Q: The target is a nucleotidyltransferase domain-containing protein from unclassified Candidatus Hadarchaeia: MDGNWGTREMELIYGDKLVKEAVERIRKLDEKGKVQFITLYGSLVKSREGKLSDIDIAIYYDADARERFSFRVRAQGRLGGRFDIQIFQDLPTYVKKEIVSGGKVLFYKDYDFLFNVYLGTLREYSDFEKYLNTYYSYLEGVEIEEAR

The starting binder is a nanobody: QVQLVESGGGLVQAGGSLRLSCAVSGRTSGILLMGWFRQAPGKEREFVATIIWSSGETLYADSVKGRFTISRDTAKNMVFLQMNSLKIEDTALYYCAVLALSSDDDSEFLQLKAYWGQGTQVTVSS

Predicted complex (target, then binder):
Amino acid sequence: MDGNWGTREMELIYGDKLVKEAVERIRKLDEKGKVQFITLYGSLVKSREGKLSDIDIAIYYDADARERFSFRVRAQGRLGGRFDIQIFQDLPTYVKKEIVSGGKVLFYKDYDFLFNVYLGTLREYSDFEKYLNTYYSYLEGVEIEEAR
Amino acid sequence: QVQLVESGGGLVQAGGSLRLSCAVSGRTSGILLMGWFRQAPGKEREFVATIIWSSGETLYADSVKGRFTISRDTAKNMVFLQMNSLKIEDTALYYCAVLALSSDDDSEFLQLKAYWGQGTQVTVSS
């Protein structure tokens, strides 16, 4: 049994033609150039059997609430039921943290913008110390590699 | 990608002081946070202090607040931990850590990753 189940699953999703095609379709829908970044993340609300949706995508759409809603609906309609399309700005803080901590950035337009949103999301935690302890423990699955 | 080298550990009497240093090399763009963790034998690694790289804002574990000070030198890509009023309970292997947006080798996709140094030993004697 390999201990890399999560990593292997991530590599399969990462290489999936469906995900790459979804990103391209979202970018084509973005005629006004307001998509700042697109992320792939896990769904805590899905059944473990994966019957409803297998692929969660969060889009940061740099527009007001009405335009964000409209874009989400259009993207969802274009991509279909295998995808769950969400707008990053409209998600609960706990979901935003899941996205930044465990997700993959599939596309970004402006690195400094992405960086600042990621940093800002990490800082939204009401008990910053507890978040860092929990979060670093979650990421600690990577062994220290140095020979000494 | 990112390499971390700690220094400054050693043996010190309770009540004494030490200053740890961590030099960051390689690709230093994308660093969100830098910090210090420690691990005593038989115990889990625990958070000590962190600094937000861009702003310099700091956060400390309650057990070290008021005794330890984290600081940075952005020009030299270094972070420091000044440890004063050391206690026997502070004995541990101290690790420098970086939380950064980074990509895998052949991937253009970014992911939040933690990078760790090899650690520097701090031993506090009575």
């Amino acid at each position: 049994m390999d201990g890399n189940w999560g990593t292997r699953e991530m590599e399969l999703i990462y290489g999936d033609k469906l995900v790459k095609e979804a990103v391209e379709r979202i970018r084509k829908l973005d005629e006004k150039g307001k998509v700042q970044f697109i992320t792939l993340y896990g769904s805590l609300v899905k059944s473990r059997e994966g019957k409803l949706s297998d692929i969660d995508i969060a889009i940061y759409y740099d527009a007001d609430a009405r335009e964000r809603f409209s874009f989400r609906v259009r993207a969802q309609g274009r991509l279909g039921g295998r995808f769950d399309i969400q707008i990053f700005q409209d998600l609960p803080t706990y979901v935003k943290k899941e996205i930044v901590s465990g997700g993959k950035v599939l596309f970004y337009k402006d690195y400094d913008f992405l960086f600042n949103v990621y940093l800002g999301t990490l800082r939204e935690y009401s008990d910053f110390e507890k978040y860092l302890n929990t979060y670093y423990s979650y990421l600690e699955g990577v062994e220290i590699e140095e020979a000494r | 990608q990112v390499q971390l080298v700690e220094s400054g550990g050693g043996l010190v009497q309770a009540g004494g002081s030490l200053r740890l240093s961590c030099a960051v090399s390689g690709r230093t763009s994308g660093i969100l946070l830098m910090g210090w963790f420690r691990q005593a034998p038989g115990k889990e690694r625990e958070f000590v202090a962190t600094i937000i790289w861009s702003s310099g804002e700091t956060l400390y574990a309650d057990s070290v607040k008021g005794r330890f000070t984290i600081s940075r030198d952005t020009a030299k890509n270094m972070v420091f931990l000044q440890m004063n009023s050391l206690k026997i309970e502070d004995t541990a292997l101290y690790y420098c850590a970086v939380l950064a947006l980074s990509s895998d080798d052949d991937s253009e996709f970014l992911q939040l990753k933690a990078y760790w140094g090899q650690g520097t030993q701090v031993t506090v004697s009575s």

How does it sit?

A: Its CDR3 loop lies against a target strand, pairing L110's backbone with target V105. CDR1, CDR2 and some framework residues cover the stretch from target Y111 to E140. Numbering is sequential along each chain, not an antibody scheme. All structures and outcomes here are computed, with no experimental confirmation.

Q: Are L32M, L33F and S54R likely to make the binder stickier?

A: Yes, likely stickier, making this candidate the running best. R54 gains a salt bridge to target D112, F33 settles against target L119, F128 and L132, and M32 trades target L119 for Y118. Charge pairing and hydrophobic burial may both contribute.

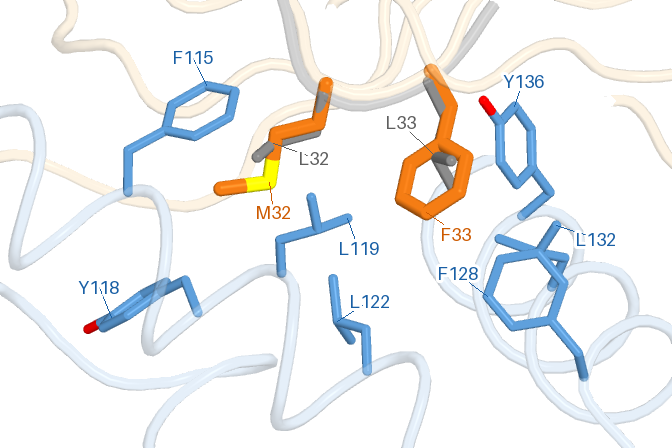
L33F and L32M near target F115, L119 and F128, with old side chains gray, new ones orange and target residues blue. Each close-up shows one of several predicted models, with close polar atoms joined by dashes; the discussion ignores those that don't recur across predictions.

Q: What do G30M and L112N do to the interaction?

A: They loosen it greatly in the prediction. M30 reaches target Y108 and Y111, but N112 exchanges packing against target V100 and L122 for hydrogen bonds, perhaps a poor trade in greasy surroundings.

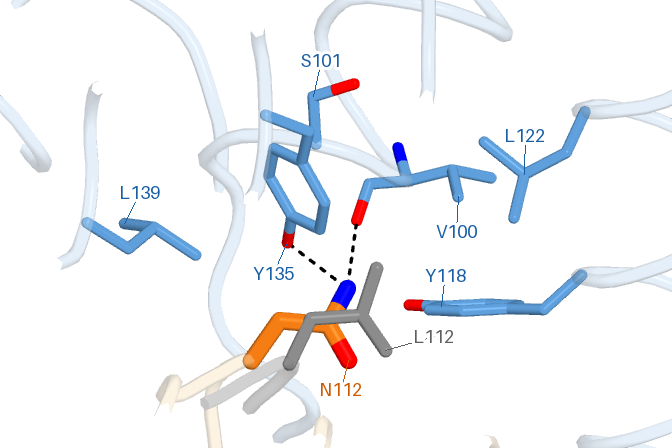
L112N near target V100, L122 and Y135.

Q: Do I52T, E57D and L112F improve affinity?

A: No, predicted affinity drops sharply. The smaller T52 only grazes target L119 and R123, although D57 preserves the salt bridge to the latter. F112 swaps target L122 for Y118.

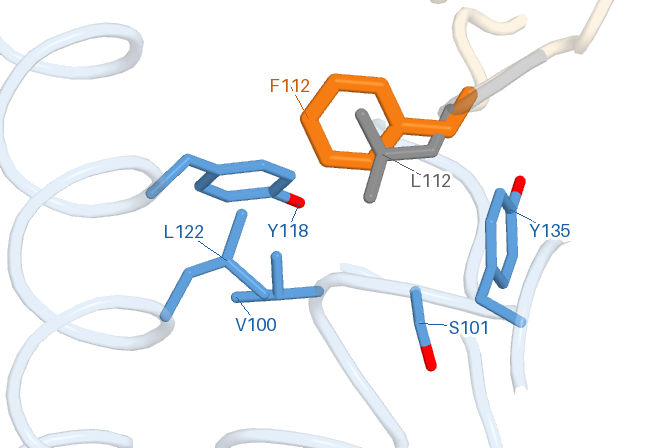
L112F near target V100, Y118 and Y135.

Q: Should G30A, E57G and L101P be avoided?

A: Together, yes: predicted binding plunges, leaving no reliable pose. Glycine cannot keep E57's salt bridge to target R123, and proline may distort the loop where L101 meets target Y111, L114 and Y118.

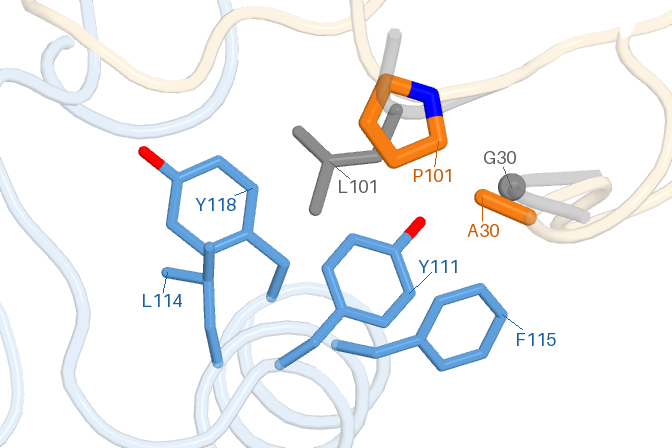
L101P and G30A laid onto the earlier pose, near target Y111 and Y118.

Q: What would you expect from L101T and L112Y?

A: Probably much weaker binding. The candidate cannot be placed with confidence, so its contacts are unknown. Both leucines occupy hydrophobic surfaces that may not suit small, polar threonine or bulky tyrosine.

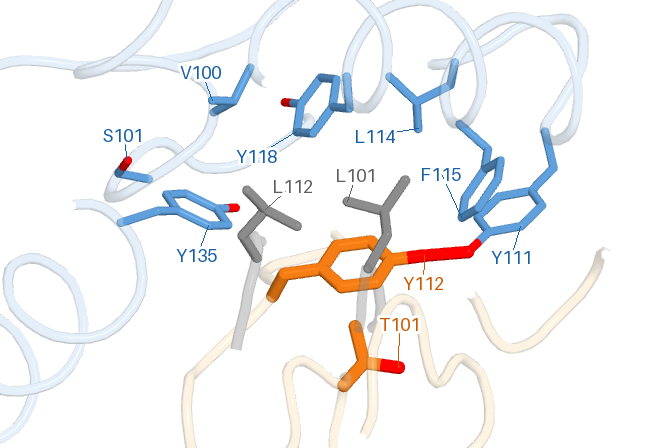
L112Y and L101T near target V100, L114 and Y118.

Q: Are R54K, L99V and F109L likely to make it stickier?

A: No, likely about unchanged, so the running best stays. K54 retains the bridge to target D112. L109 loses target V105 and L106, while V99 moves to target Y131 and L132; gains and losses may cancel.

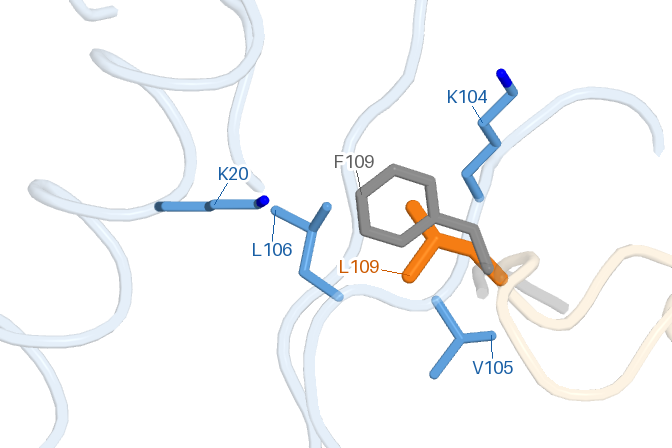
F109L near target K104, V105 and L106.

Q: Say what L59I, S102G and Q111R do to the interaction.

A: They are predicted to tighten it, and all carry forward. The contacts do not explain why: I59 loses target E129, R111 leaves target K104, and binder position 102 has no stable contact before or after.

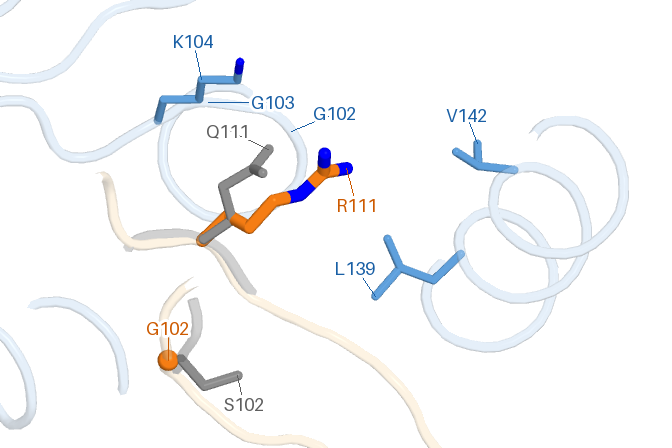
Q111R and S102G with target G103, K104 and L139.

Q: Do G30S and A114R improve affinity?

A: Yes, modelled affinity improves, and both join the running best. S30, like glycine, only brushes the target. R114 rests against target E146, where alanine met Y136 and L139; its positive charge plausibly suits that acidic stretch.

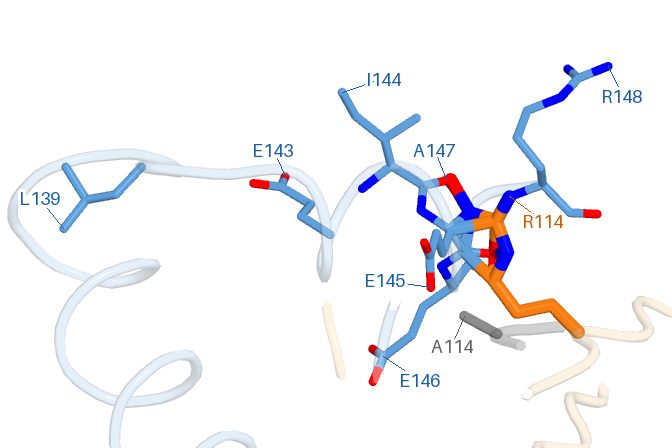
A114R near target L139, E143 and E146.

Q: Should L99H, L101V and L112M be avoided?

A: As a set, yes: computed binding falls steeply, with no trustworthy pose. L99 makes little contact in the running best, so disturbing the well-packed L101 and L112 is a plausible, unproven cause.

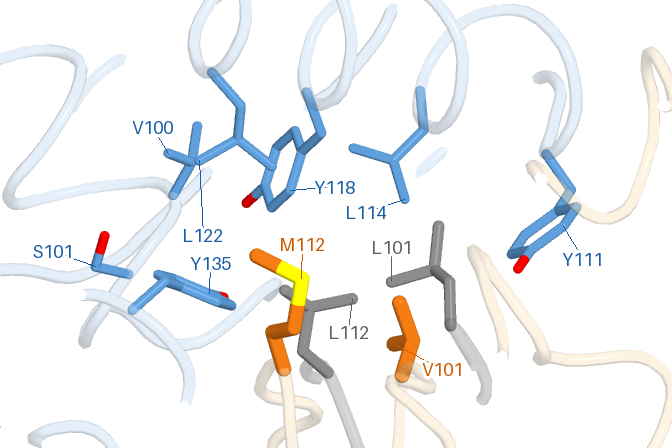
L112M and L101V near target V100, Y111 and Y118.

Q: What would you expect from R54S, S103A and R114A?

A: Probably far weaker binding. S54 gives up the bridge to target D112, and A114 leaves target E146 for Y136. Binder position 103 has no lasting contact either way, which suggests the lost arginines matter more.

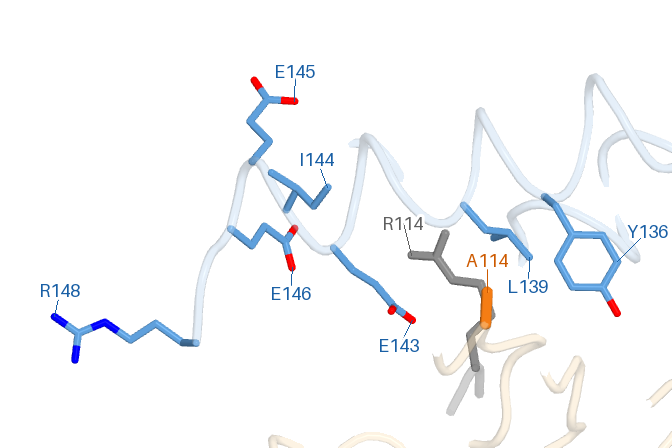
R114A near target Y136 and E146.

Q: Are F109S and L110G likely to make it stickier?

A: No, likely much less sticky. G110 keeps the backbone hydrogen bond to target V105, but the pair's packing against target V105, L106, Y108 and Y111 disappears, and the binder shifts. Backbone pairing alone seems insufficient.

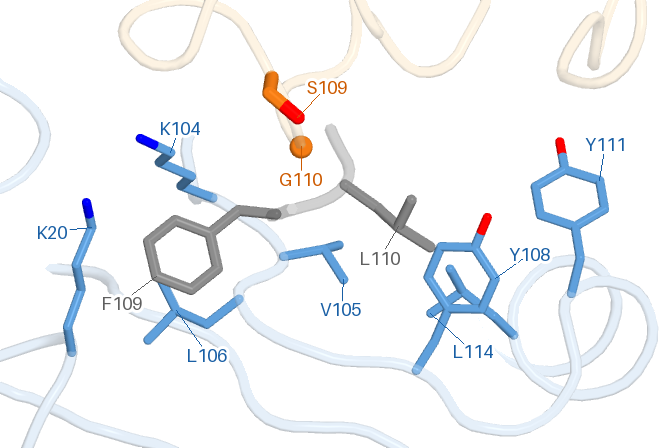
L110G and F109S near target V105, L106 and Y108.

Q: What do R54K and L110Q do to the interaction?

A: They are predicted to loosen it greatly. Q110 keeps the backbone pairing but loses leucine's packing, and binder L101 also sheds contacts. K54 still bridges to target D112 and appears in an earlier neutral candidate, so suspicion falls on the polar glutamine.

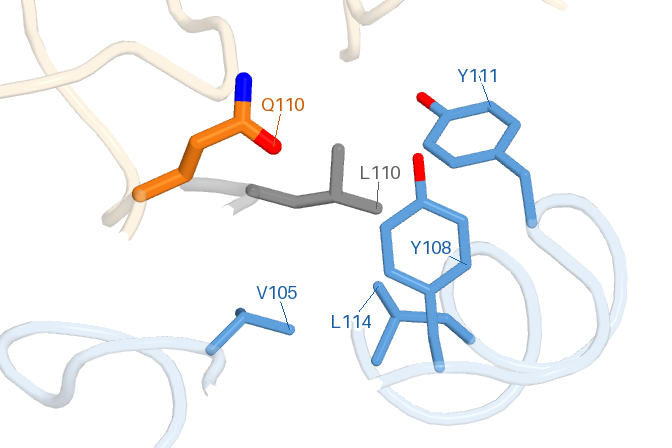
L110Q near target V105, Y108 and Y111.

Q: Do M32F, F33P and E57D improve affinity?

A: No, expected affinity drops heavily, and the pose is uncertain. M32 and F33 both lie against target L119 in the running best; a rigid ring followed by proline might disrupt that fit.

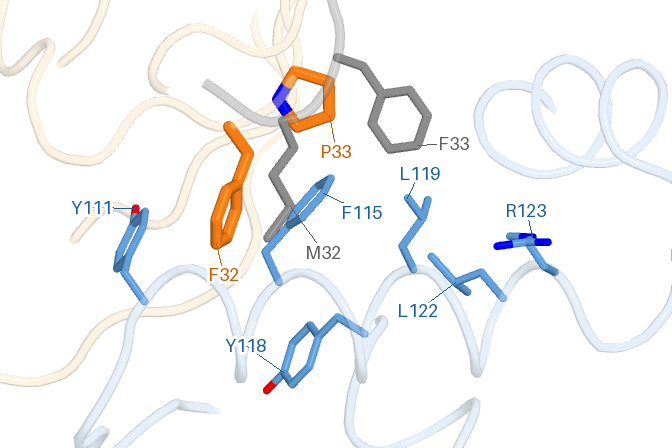
M32F and F33P near target F115 and L119.

Q: Should I31M, M32I and R54Q be avoided?

A: In combination, yes: predicted binding is far weaker. Neutral Q54 loses the bridge to target D112, and I32 loses target L119. M31, like isoleucine, merely skims target F115.

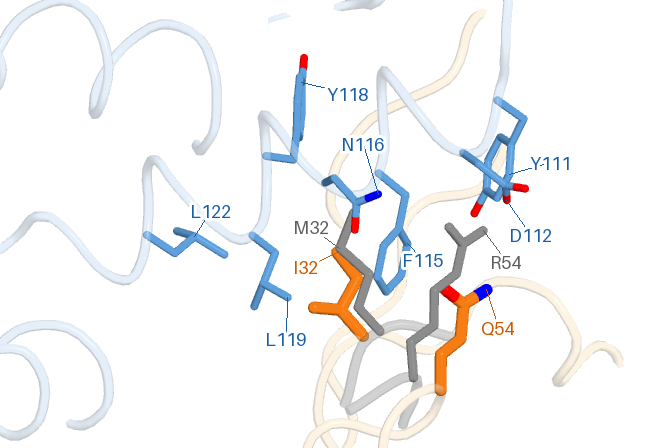
M32I and R54Q near target D112, F115 and L119.

Q: What would you expect from F33Y, F109L and L112F?

A: Probably a large loss of binding. The binder moves: Y33 leaves target L119 for L132, L109 loses target V105, and F112 abandons target V100 and L122 for Y111 and L114. Its ring may fit leucine's site poorly.

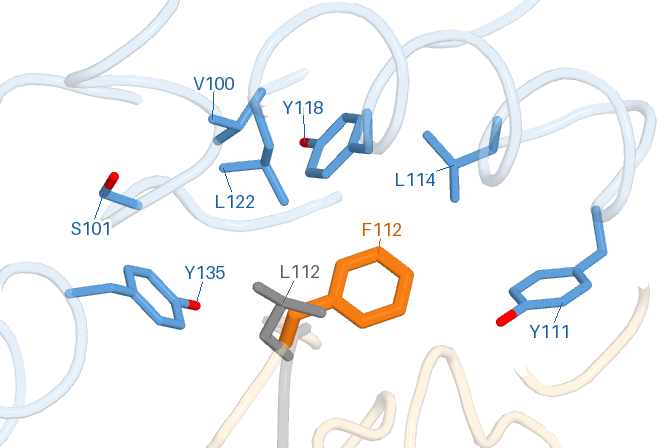
L112F near target V100, Y111, L114 and L122.

Q: Are I59L and L110F likely to make it stickier?

A: No, likely less sticky. L59 regains target F128 and E129, and F110 keeps leucine's partners, but neighboring F109 loses target V105. Crowding is possible, though the contacts explain little.

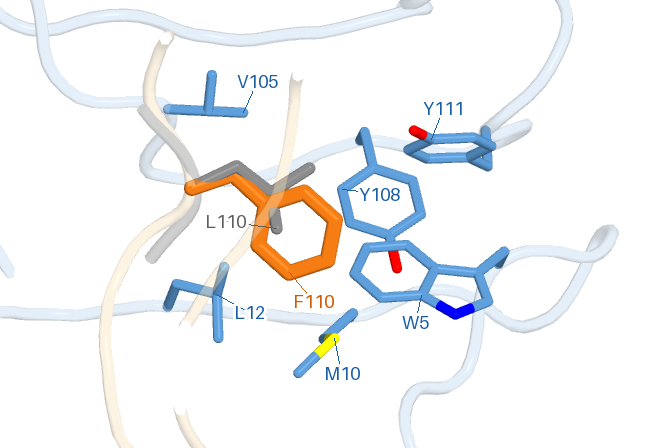
L110F near target V105, Y108 and Y111, with the old binder laid onto the new pose.

Q: Which design is best overall?

A: The one carrying G30S, L32M, L33F, S54R, L59I, S102G, Q111R and A114R, predicted to bind far better than the start, with a confidently modelled interface: QVQLVESGGGLVQAGGSLRLSCAVSGRTSSIMFMGWFRQAPGKEREFVATIIWRSGETIYADSVKGRFTISRDTAKNMVFLQMNSLKIEDTALYYCAVLALGSDDDSEFLRLKRYWGQGTQVTVSS

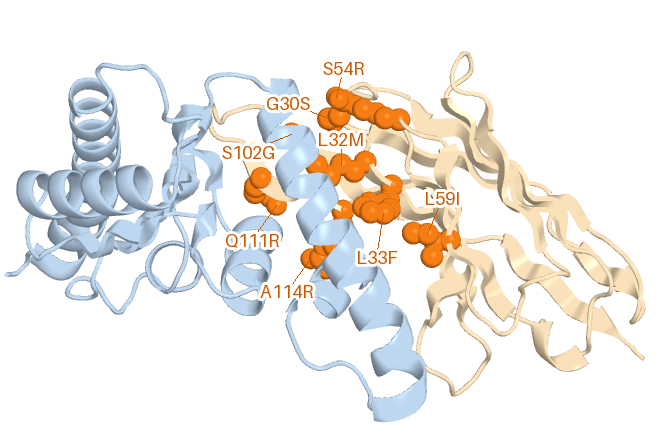
The final complex, with the target pale blue, the binder pale orange and substituted side chains as orange spheres.

Q: What does this target want from a binder?

A: The predictions favor a hydrophobic CDR3 built on three leucines: L101 against target Y111, L114, F115 and Y118; L110 packed and backbone-paired with target V105; and L112 against target V100, Y118 and L122. Binder F109 extends the strand contact, while M32, F33 and I52 gather around target L119.

Around that core they favor complementary charges: arginine or perhaps lysine at binder position 54 for target D112, E57 for target R123, E108 for target K20, and R114 near target E146.

Because substitutions come in groups, individual effects remain inferences. Still, the predictions disfavor candidates that make those leucines smaller, polar or aromatic, put proline in the contacting loops, or remove the positive charge facing target D112.